The target was the PTS glucose transporter subunit IIABC from Rothia.

Target sequence: MFGFGKKKKAEEAPAPAEATPAGPLGEELVAPATGTYKPLTTVADPVFAQGMMGEGFAVDPSEGTVVAPVTGEIALLQDSLHAFMIRSEDGAEVLVHVGIDTVELGGRGFTSTAEIGQKVTAGEPLITVDWAKIESEIPSKEVMVIVTNSKAFGVARDDETQRPVTAGDKVANTVKK

Starting minibinder: NRRRRRRLEAIIIMILIISRFGEIFRERRRRAEEEGDEEAEEELEELFRRFLKLIFQLFPSVLQ

A model of the two together, with the target as the first chain:
């Protein structure tokens, strides 16, 4: 009689987001895309979700424009345009990974005039993605922002609630450790 | 030699990411082995394979 209930998800509230280290706030981090902000722990790639690449956040995009999440200089820009890294003015290495498994597209659906070494301002458009063309070919279109030099920097997230955001909305700060 | 410097910067970034992953992975594996947690060990192997795939995706010109 016991133990065989319906297969229901009983989870109405996610676990509280893990507290961010209480250091002095550094550079502002903005939403890299217009869509739905979500905690990095909720993305469909376990390496990112479990923090193995560093602390950060994600957006499930509703539009194709991807903007610089931080003011700084482009340190990496992949030929497939699926990922880039900005070194912030205070030295954080900020990876933006556009969708999951998107390297396999070989740049199809992605356009950009950005260049390695380019100085950028938070909110500046860098990549345009045609999601309608490519989203059926990939597991997820989550745009992830990750601070990869995690011995030196963490991320203080303003609010981990899943909510609408516009590209360029301030959502976090880097934190020097 | 601006292109060579860019490639060297990419290598340094890659090594730091791999080094950080290695520290986390080694500690989690040690804990799983001490506790006899075979499910955790299996999960770590899957994470390692996924991590390698991501590294090749992020640094294809460095690793070829």
């Amino acid at each position: 009689m016991f133990g065989f209930g319906k297969k229901k998800k009983a989870e109405e509230a996610p676990a509280p987001a893990e507290a961010t280290p209480a250091g002095p706030l550094g550079e502002e981090l903005v939403a890299p895309a217009t869509g739905t902000y979500k905690p990095l722990t909720t993305v469909a790639d376990p390496v990112f979700a479990q923090g193995m690449m560093g602390e950060g956040f994600a957006v499930d995009p509703s539009e194709g424009t991807v903007v610089a999440p931080v003011t700084g200089e482009i340190a990496l820009l992949q030929d497939s345009l699926h990922a880039f890294m900005i070194r912030s003015e205070d030295g954080a290495e900020v990876l933006v990974h556009v969708g999951i498994d998107t390297v396999e597209l070989g740049g199809r659906g992605f356009t950009s005039t950005a260049e390695i070494g380019q100085k950028v301002t938070a909110g500046e458009p860098l990549i345009t993605v045609d999601w309608a063309k490519i989203e059926s070919e990939i597991p997820s279109k989550e745009v992830m922002v990750i601070v990869t030099n995690s011995k030196a920097f963490g991320v203080a997230r303003d609010d981990e609630t899943q909510r609408p955001v516009t590209a360029g909305d301030k959502v976090a700060n880097t934190v020097k450790k | 030699n601006r292109r060579r410097r860019r490639r060297l910067e990419a290598i340094i970034i890659m090594i730091l990411i791999i080094s950080r992953f290695g520290e986390i992975f080694r500690e989690r594996r040690r804990r799983a082995e001490e506790e006899g947690d075979e499910e955790a060990e299996e999960e770590l192997e899957e994470l390692f394979r996924r991590f390698l795939k991501l590294i090749f995706q992020l640094f294809p010109s460095v690793l070829q």

The structures and outcomes below are all model predictions, untested by experiment.

The first variant combined Arg6Ser and Gln57Arg. In the starting binder, the first parent, these residues rested against the target's Ile116 and Val103, respectively. Of the two designs, the parent was the better predicted binder. Both contacts survived, and new salt bridges joined binder Arg57 to target Asp101 and binder Glu9 to target Arg87, so the contacts did not explain the decline.

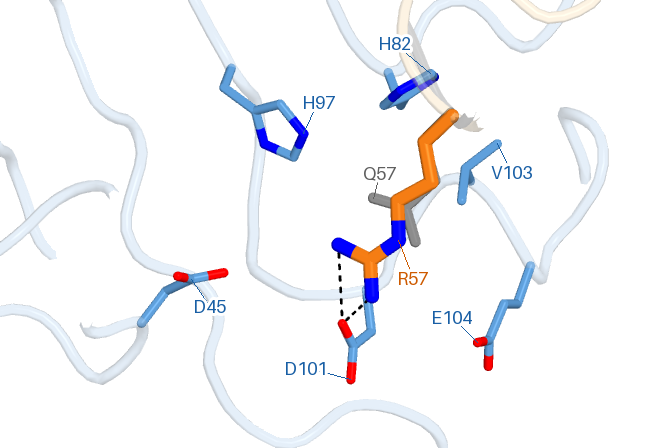
Gln57Arg near target Asp101 and Val103, with the old side chain gray, the new one orange and target residues blue. Here and below, any dashes link polar atoms that lie close in one sampled model; the text follows the consensus of the predictions, so the two can differ.

Glu23Asn, Leu47Met and Leu54Met came next. Glu23 had formed a salt bridge with target Lys151, while the leucines covered target Pro46, Val47, Phe48 and Gln50. This variant was predicted to bind far worse than the parent. The salt bridge vanished, although both methionines found hydrophobic partners. Losing the charge pair may have hurt, as may the cost of ordering two flexible side chains.

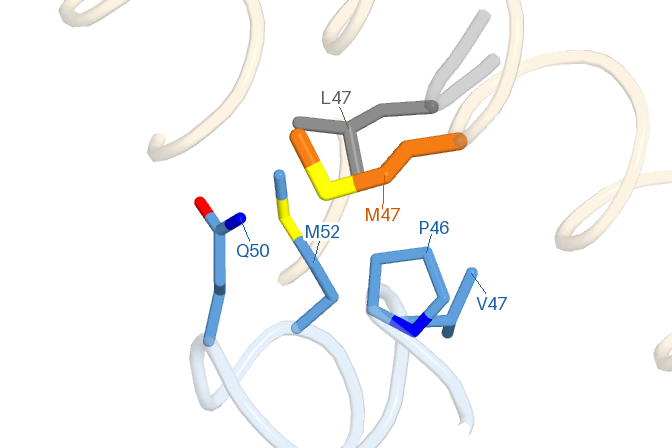
Leu47Met beside target Pro46, Val47, Gln50 and Met52.

Arg20Phe, Phe21Tyr and Glu43Gly changed a hydrogen-bond partner of target Ser150, a ring against target Met52, and a residue with no lasting target contact. With these substitutions, affinity was expected to fall. Tyr21 gained hydrogen bonds to target Ser150 and the Gly54 backbone, but binder Ile17 lost target Met53 and binder Glu23 lost its salt bridge. Those losses may have outweighed the gains, and glycine may have loosened the binder's second helix.

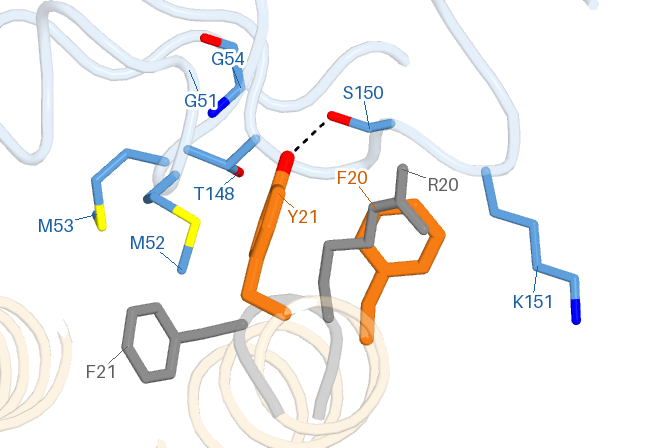
Arg20Phe and Phe21Tyr with target Met52, Gly54, Ser150 and Lys151.

Ile17Ala shrank a side chain touching target Met53 and Thr148, while Leu54Phe enlarged one touching target Val47 and Phe48. Between parent and variant, the prediction favored the parent by far. No reliable bound structure emerged, so a cavity at position 17 or crowding at 54 could only be guessed at.

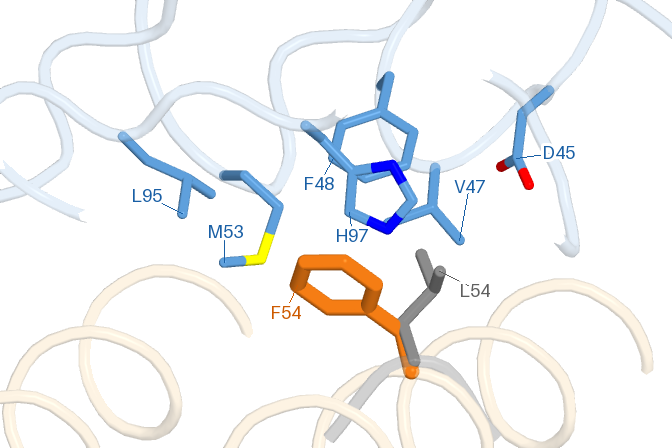
Leu54Phe among target Val47, Phe48, Met53 and His97.

Ile17Glu and Leu54Pro altered the same two hydrophobic contacts, joined by Arg20Lys at the hydrogen bond to target Ser150. The variant was modelled as a much poorer binder than the parent, and its placement was uncertain. Burying a carboxylate is costly and proline disrupts helices, so either could have been responsible.

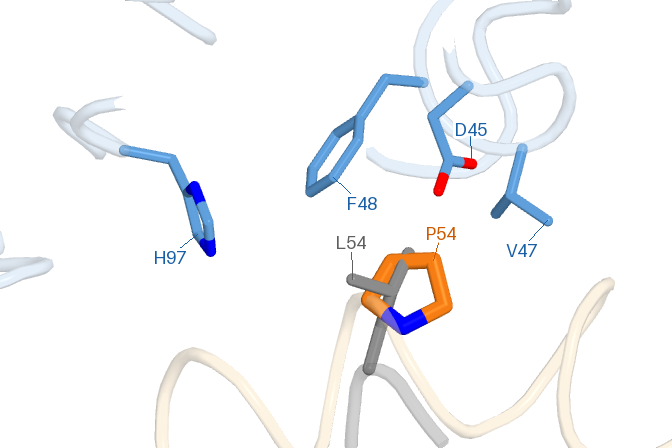
Leu54Pro near target Val47, Phe48 and His97.

Leu16Val was paired with Ile24Lys. Leu16 had no consistent partner, and Ile24 lay against target Met52. This time, predicted affinity rose. Val16 met target Asn149, while Lys24 kept the Met52 contact and hydrogen-bonded to the backbone of target Gly51. Lysine plausibly suited this spot because its hydrocarbon stem can cover methionine while its amine reaches a carbonyl, though either substitution could have supplied the gain. Both were carried forward in the new parent.

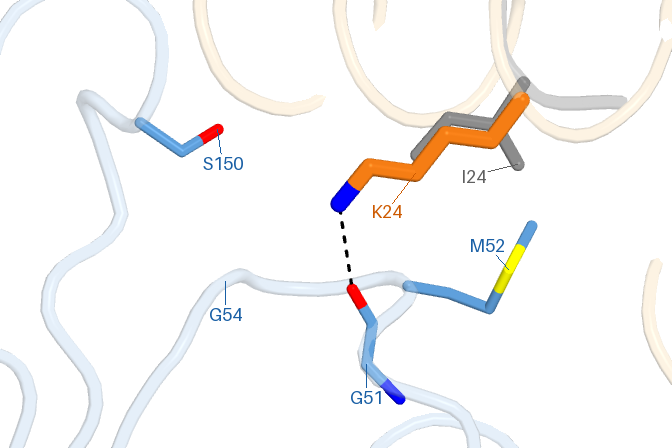
Ile24Lys beside target Gly51, Met52 and Ser150.

Leu54Val and Leu58Phe followed. Leu54 now touched target Phe48 and Met53, while Leu58 touched target Leu95 and made a backbone hydrogen bond to target Gln78. Of the two designs, the parent was much the stronger in prediction. Val54 kept its partners and Phe58 reached target Ala83, but the hydrogen bond disappeared, as did first-helix contacts with target Leu76 and Asn149. The reshaped side chains may have shifted how the binder sat.

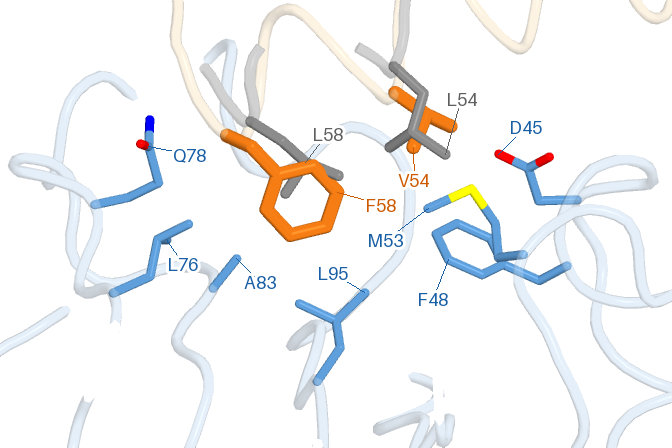
Leu54Val and Leu58Phe with target Phe48, Met53, Gln78 and Leu95.

Phe21Glu, Phe51Glu and Gln57Phe replaced two rings that together covered target Val47, Met52 and Met53, plus a glutamine on target Val103. Computed binding was far weaker than the parent's, with no dependable bound arrangement. Putting two negative charges onto a hydrophobic patch was the likeliest cause.

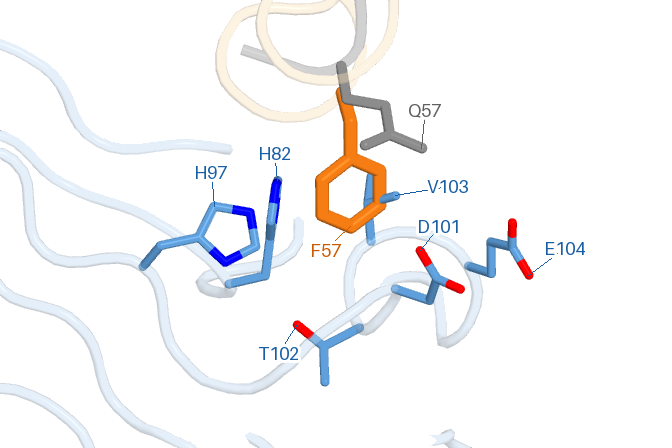
Gln57Phe, laid onto the parent's pose, near target His82, Asp101 and Val103.

Phe21Arg and Leu47Met changed two neighbors of target Met52, with Leu47 also spanning target Pro46, Val47 and Gln50. With this pair, affinity was expected to drop sharply. The binder could not be placed with confidence. Arginine was probably a poor substitute for a ring lying on methionine, although Leu47Met could have shared the blame.

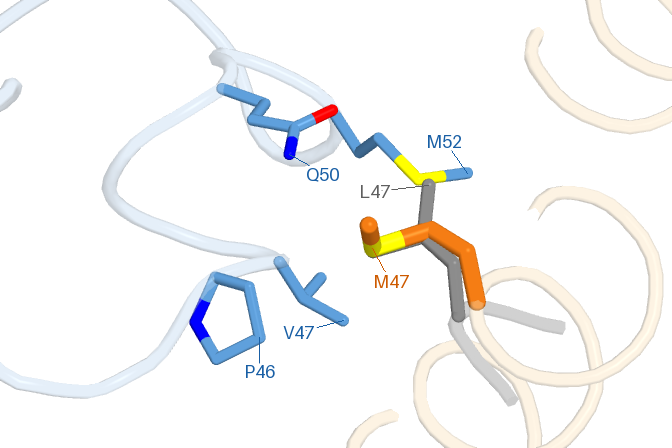
Leu47Met with target Pro46, Val47, Gln50 and Met52.

Ile13Val trimmed a residue on target Leu76 and Met85, and Lys24Asp reversed the charge beside target Gly51 and Met52. The better predicted binder of the two was the parent. Val13 kept both partners, but Asp24, unable to donate a side-chain hydrogen bond, lost the link to Gly51. Binder Arg20 picked up that backbone instead, apparently without making up for the altered charge or thinner packing.

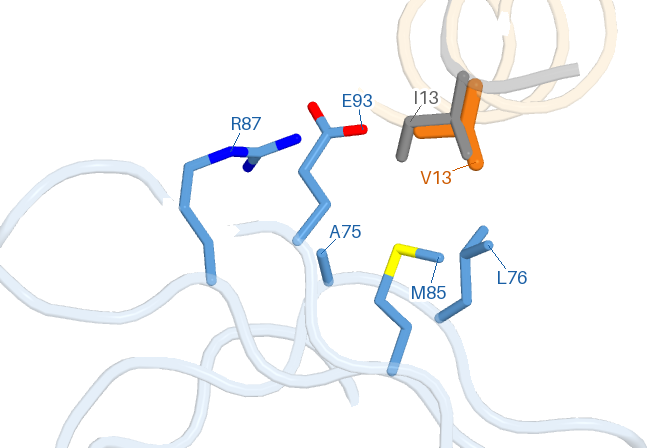
Ile13Val beside target Leu76 and Met85.

Ile13Asn and Lys24Tyr revisited those contacts, together with Glu9Tyr at a salt bridge to target Arg87. This variant was predicted to bind much less well than the parent. Tyr9 leaned on Arg87 without pairing charges, Asn13 lost target Leu76, and Tyr24 hydrogen-bonded to target Gln50 in place of Gly51. A polar amide probably suited the hydrophobic site at position 13 poorly.

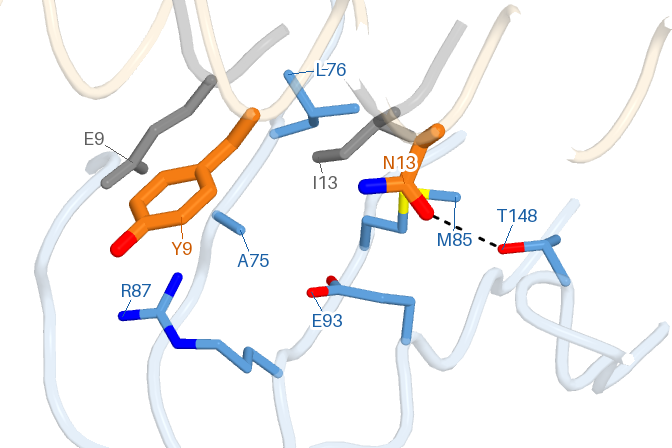
Ile13Asn and Glu9Tyr with target Leu76, Met85 and Arg87.

Glu23Ile, Phe25Trp and Phe51Tyr came together. Glu23 had paired with target Lys151, Phe25 grazed target Met52, and Phe51 sat on target Val47 and Met53. With these changes, modelled affinity fell steeply. The salt bridge went, while both new rings kept the old partners. Burying the tyrosine hydroxyl against nonpolar residues may have added to the cost.

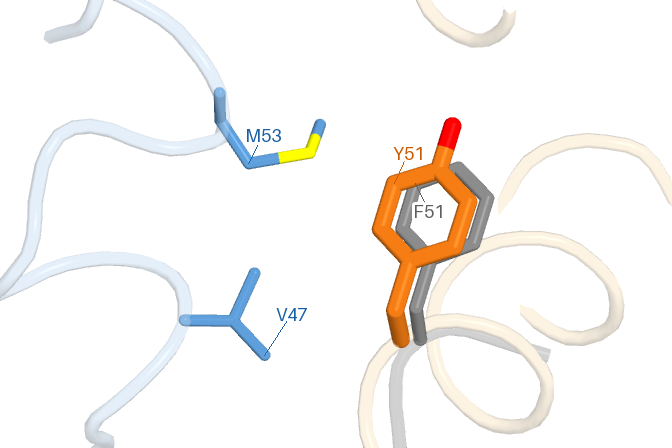
Phe51Tyr against target Val47 and Met53.

Phe21Ile and Arg28Ser replaced the ring on target Met52 and a hydrogen-bond donor to target Gln50. Of parent and variant, the parent was predicted to bind far better. Ile21 still touched Met52, but Ser28 made no lasting contact and binder Val16 left target Asn149. Serine was probably too short, and isoleucine lacked the ring's broad face.

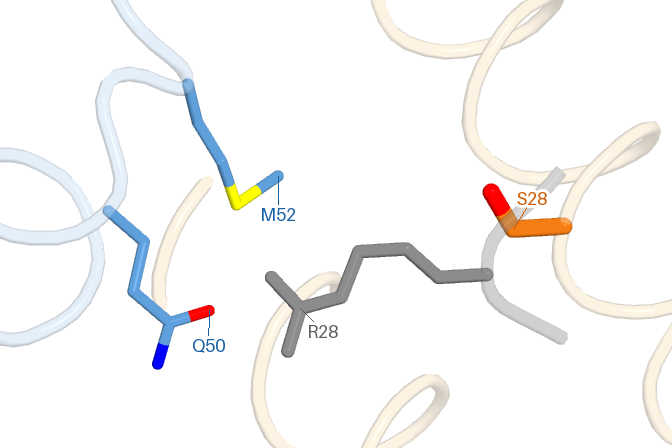
Arg28Ser near target Gln50 and Met52.

Glu9Lys, Leu47Phe and Leu54Phe changed the partner of target Arg87 and two leucines on the target patch running from Pro46 to Met53. The variant was a far weaker predicted binder than the parent. Lys9 lost the salt bridge, Phe47 kept its neighbors, and Phe54 additionally reached target Leu95 and His97. Charge repulsion or crowding may have outweighed that extra contact.

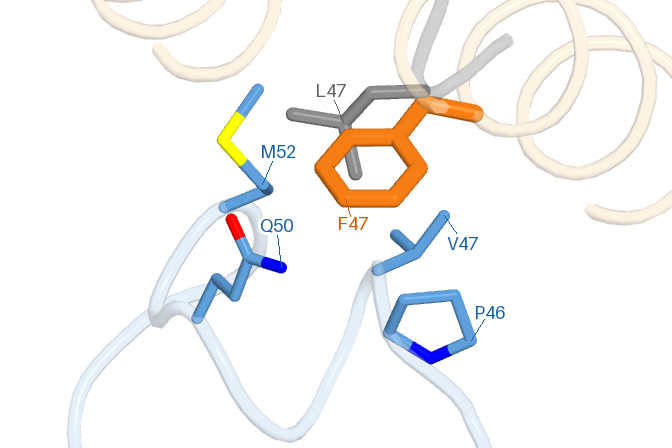
Leu47Phe among target Pro46, Val47, Gln50 and Met52.

Next were Arg20Gly, Arg31Lys and Gln57Ser. Arg20 had hydrogen-bonded to target Ser150 and lain against target Lys151, Arg31 had no regular partner, and Gln57 touched target Val103. With this trio, affinity was expected to increase. Gly20 and Lys31 made no lasting contacts, and Ser57 stayed on Val103. Binder Ser19 now hydrogen-bonded to Lys151, which lost its salt bridge to binder Glu23, and binder Lys24 switched from target Gly51 to Ser150. Removing a positive charge beside Lys151 plausibly helped, though no variant isolated that effect. All three substitutions passed into the new parent.

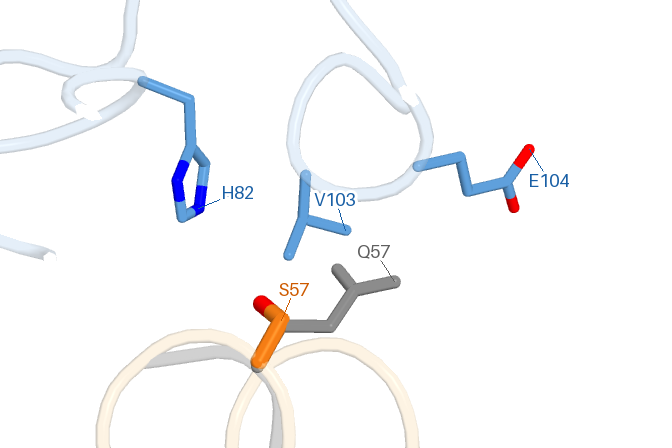
Gln57Ser beside target His82, Val103 and Glu104.

Glu9Gln, Lys53Glu and Ser57Gly followed. Glu9 now only brushed target Arg87, Lys53 paired with target Glu104, and Ser57 touched target Val103. Neither design was clearly the better predicted binder, so the parent was kept. Gln9 hydrogen-bonded to Arg87 and the backbone of target Ala75, while Glu53 lost the salt bridge and Gly57 made only glancing contacts. Gains and losses may have cancelled.

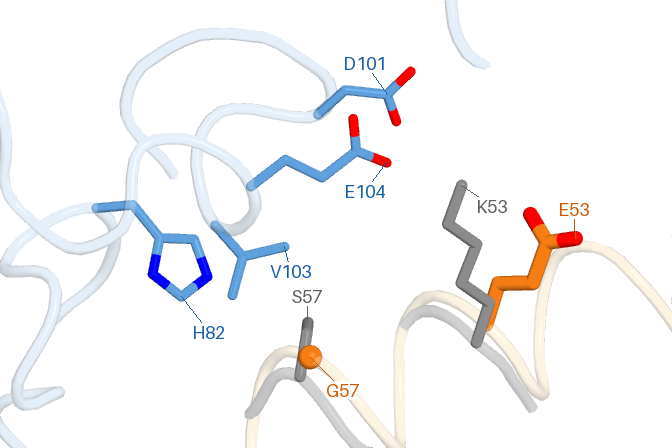
Ser57Gly and Lys53Glu near target His82, Val103 and Glu104.

Phe21Tyr, Leu47Trp and Leu58Pro altered two residues around target Met52 and the leucine engaging target Gln78 and Leu95. The variant was computed to bind far worse than the parent and gave no trustworthy complex. Proline may have distorted the helix end that bonded to Gln78, and tryptophan may have been too bulky.

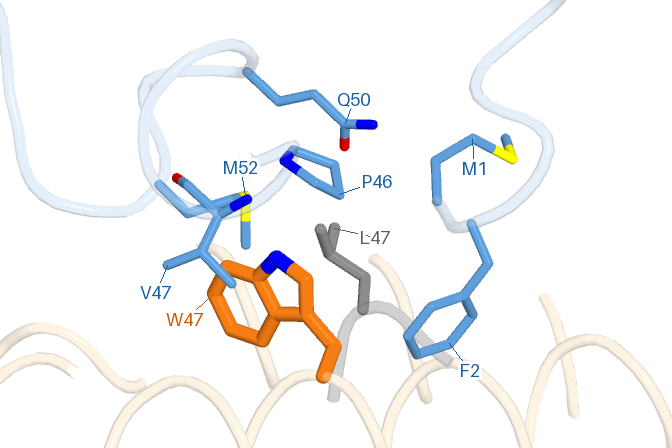
Leu47Trp with target Pro46, Val47, Gln50 and Met52.

The best design overall carried Leu16Val, Arg20Gly, Ile24Lys, Arg31Lys and Gln57Ser, and was predicted to bind far better than the start, with a confidently modelled interface.

Final sequence: NRRRRRRLEAIIIMIVIISGFGEKFRERRRKAEEEGDEEAEEELEELFRRFLKLIFSLFPSVLQ

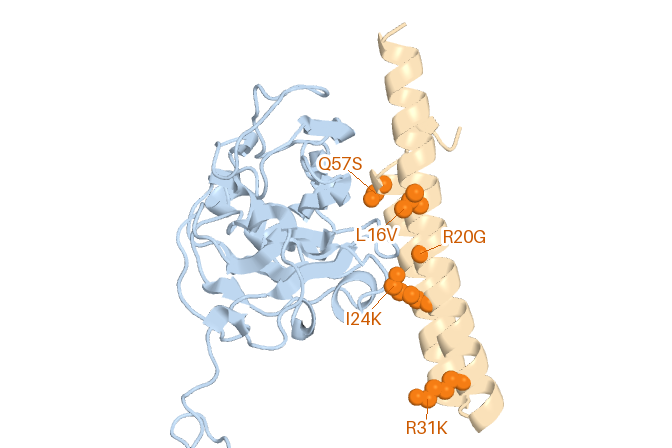
The final complex, with the target pale blue, the binder pale orange and the substituted side chains as orange spheres.

The predictions favored a hydrophobic center, with binder Ile17, Phe21, Leu47, Phe51 and Leu54 covering target Pro46, Val47, Phe48, Met52 and Met53. Alongside it, binder Ile13, Leu58 and Phe59 covered target Leu76, Met85 and Leu95. Phenylalanine was preferred at 21 and 51, isoleucine at 13 and 17, and leucine at 47, 54 and 58. Every variant that changed one of these fared worse, although no substitution was tried alone.

Around that center, the favored design set binder Arg50 and Lys53 against the target's acidic Asp45, Asp101 and Glu104, and binder Val16 against target Asn149. Binder Ser19, Lys24 and Arg28 supplied hydrogen bonds to target Lys151, Ser150 and Gln50, with a small, uncharged residue at position 20. The predictions argued against charge, proline or extra bulk in the hydrophobic center and, more tentatively, against a positive side chain crowding target Lys151.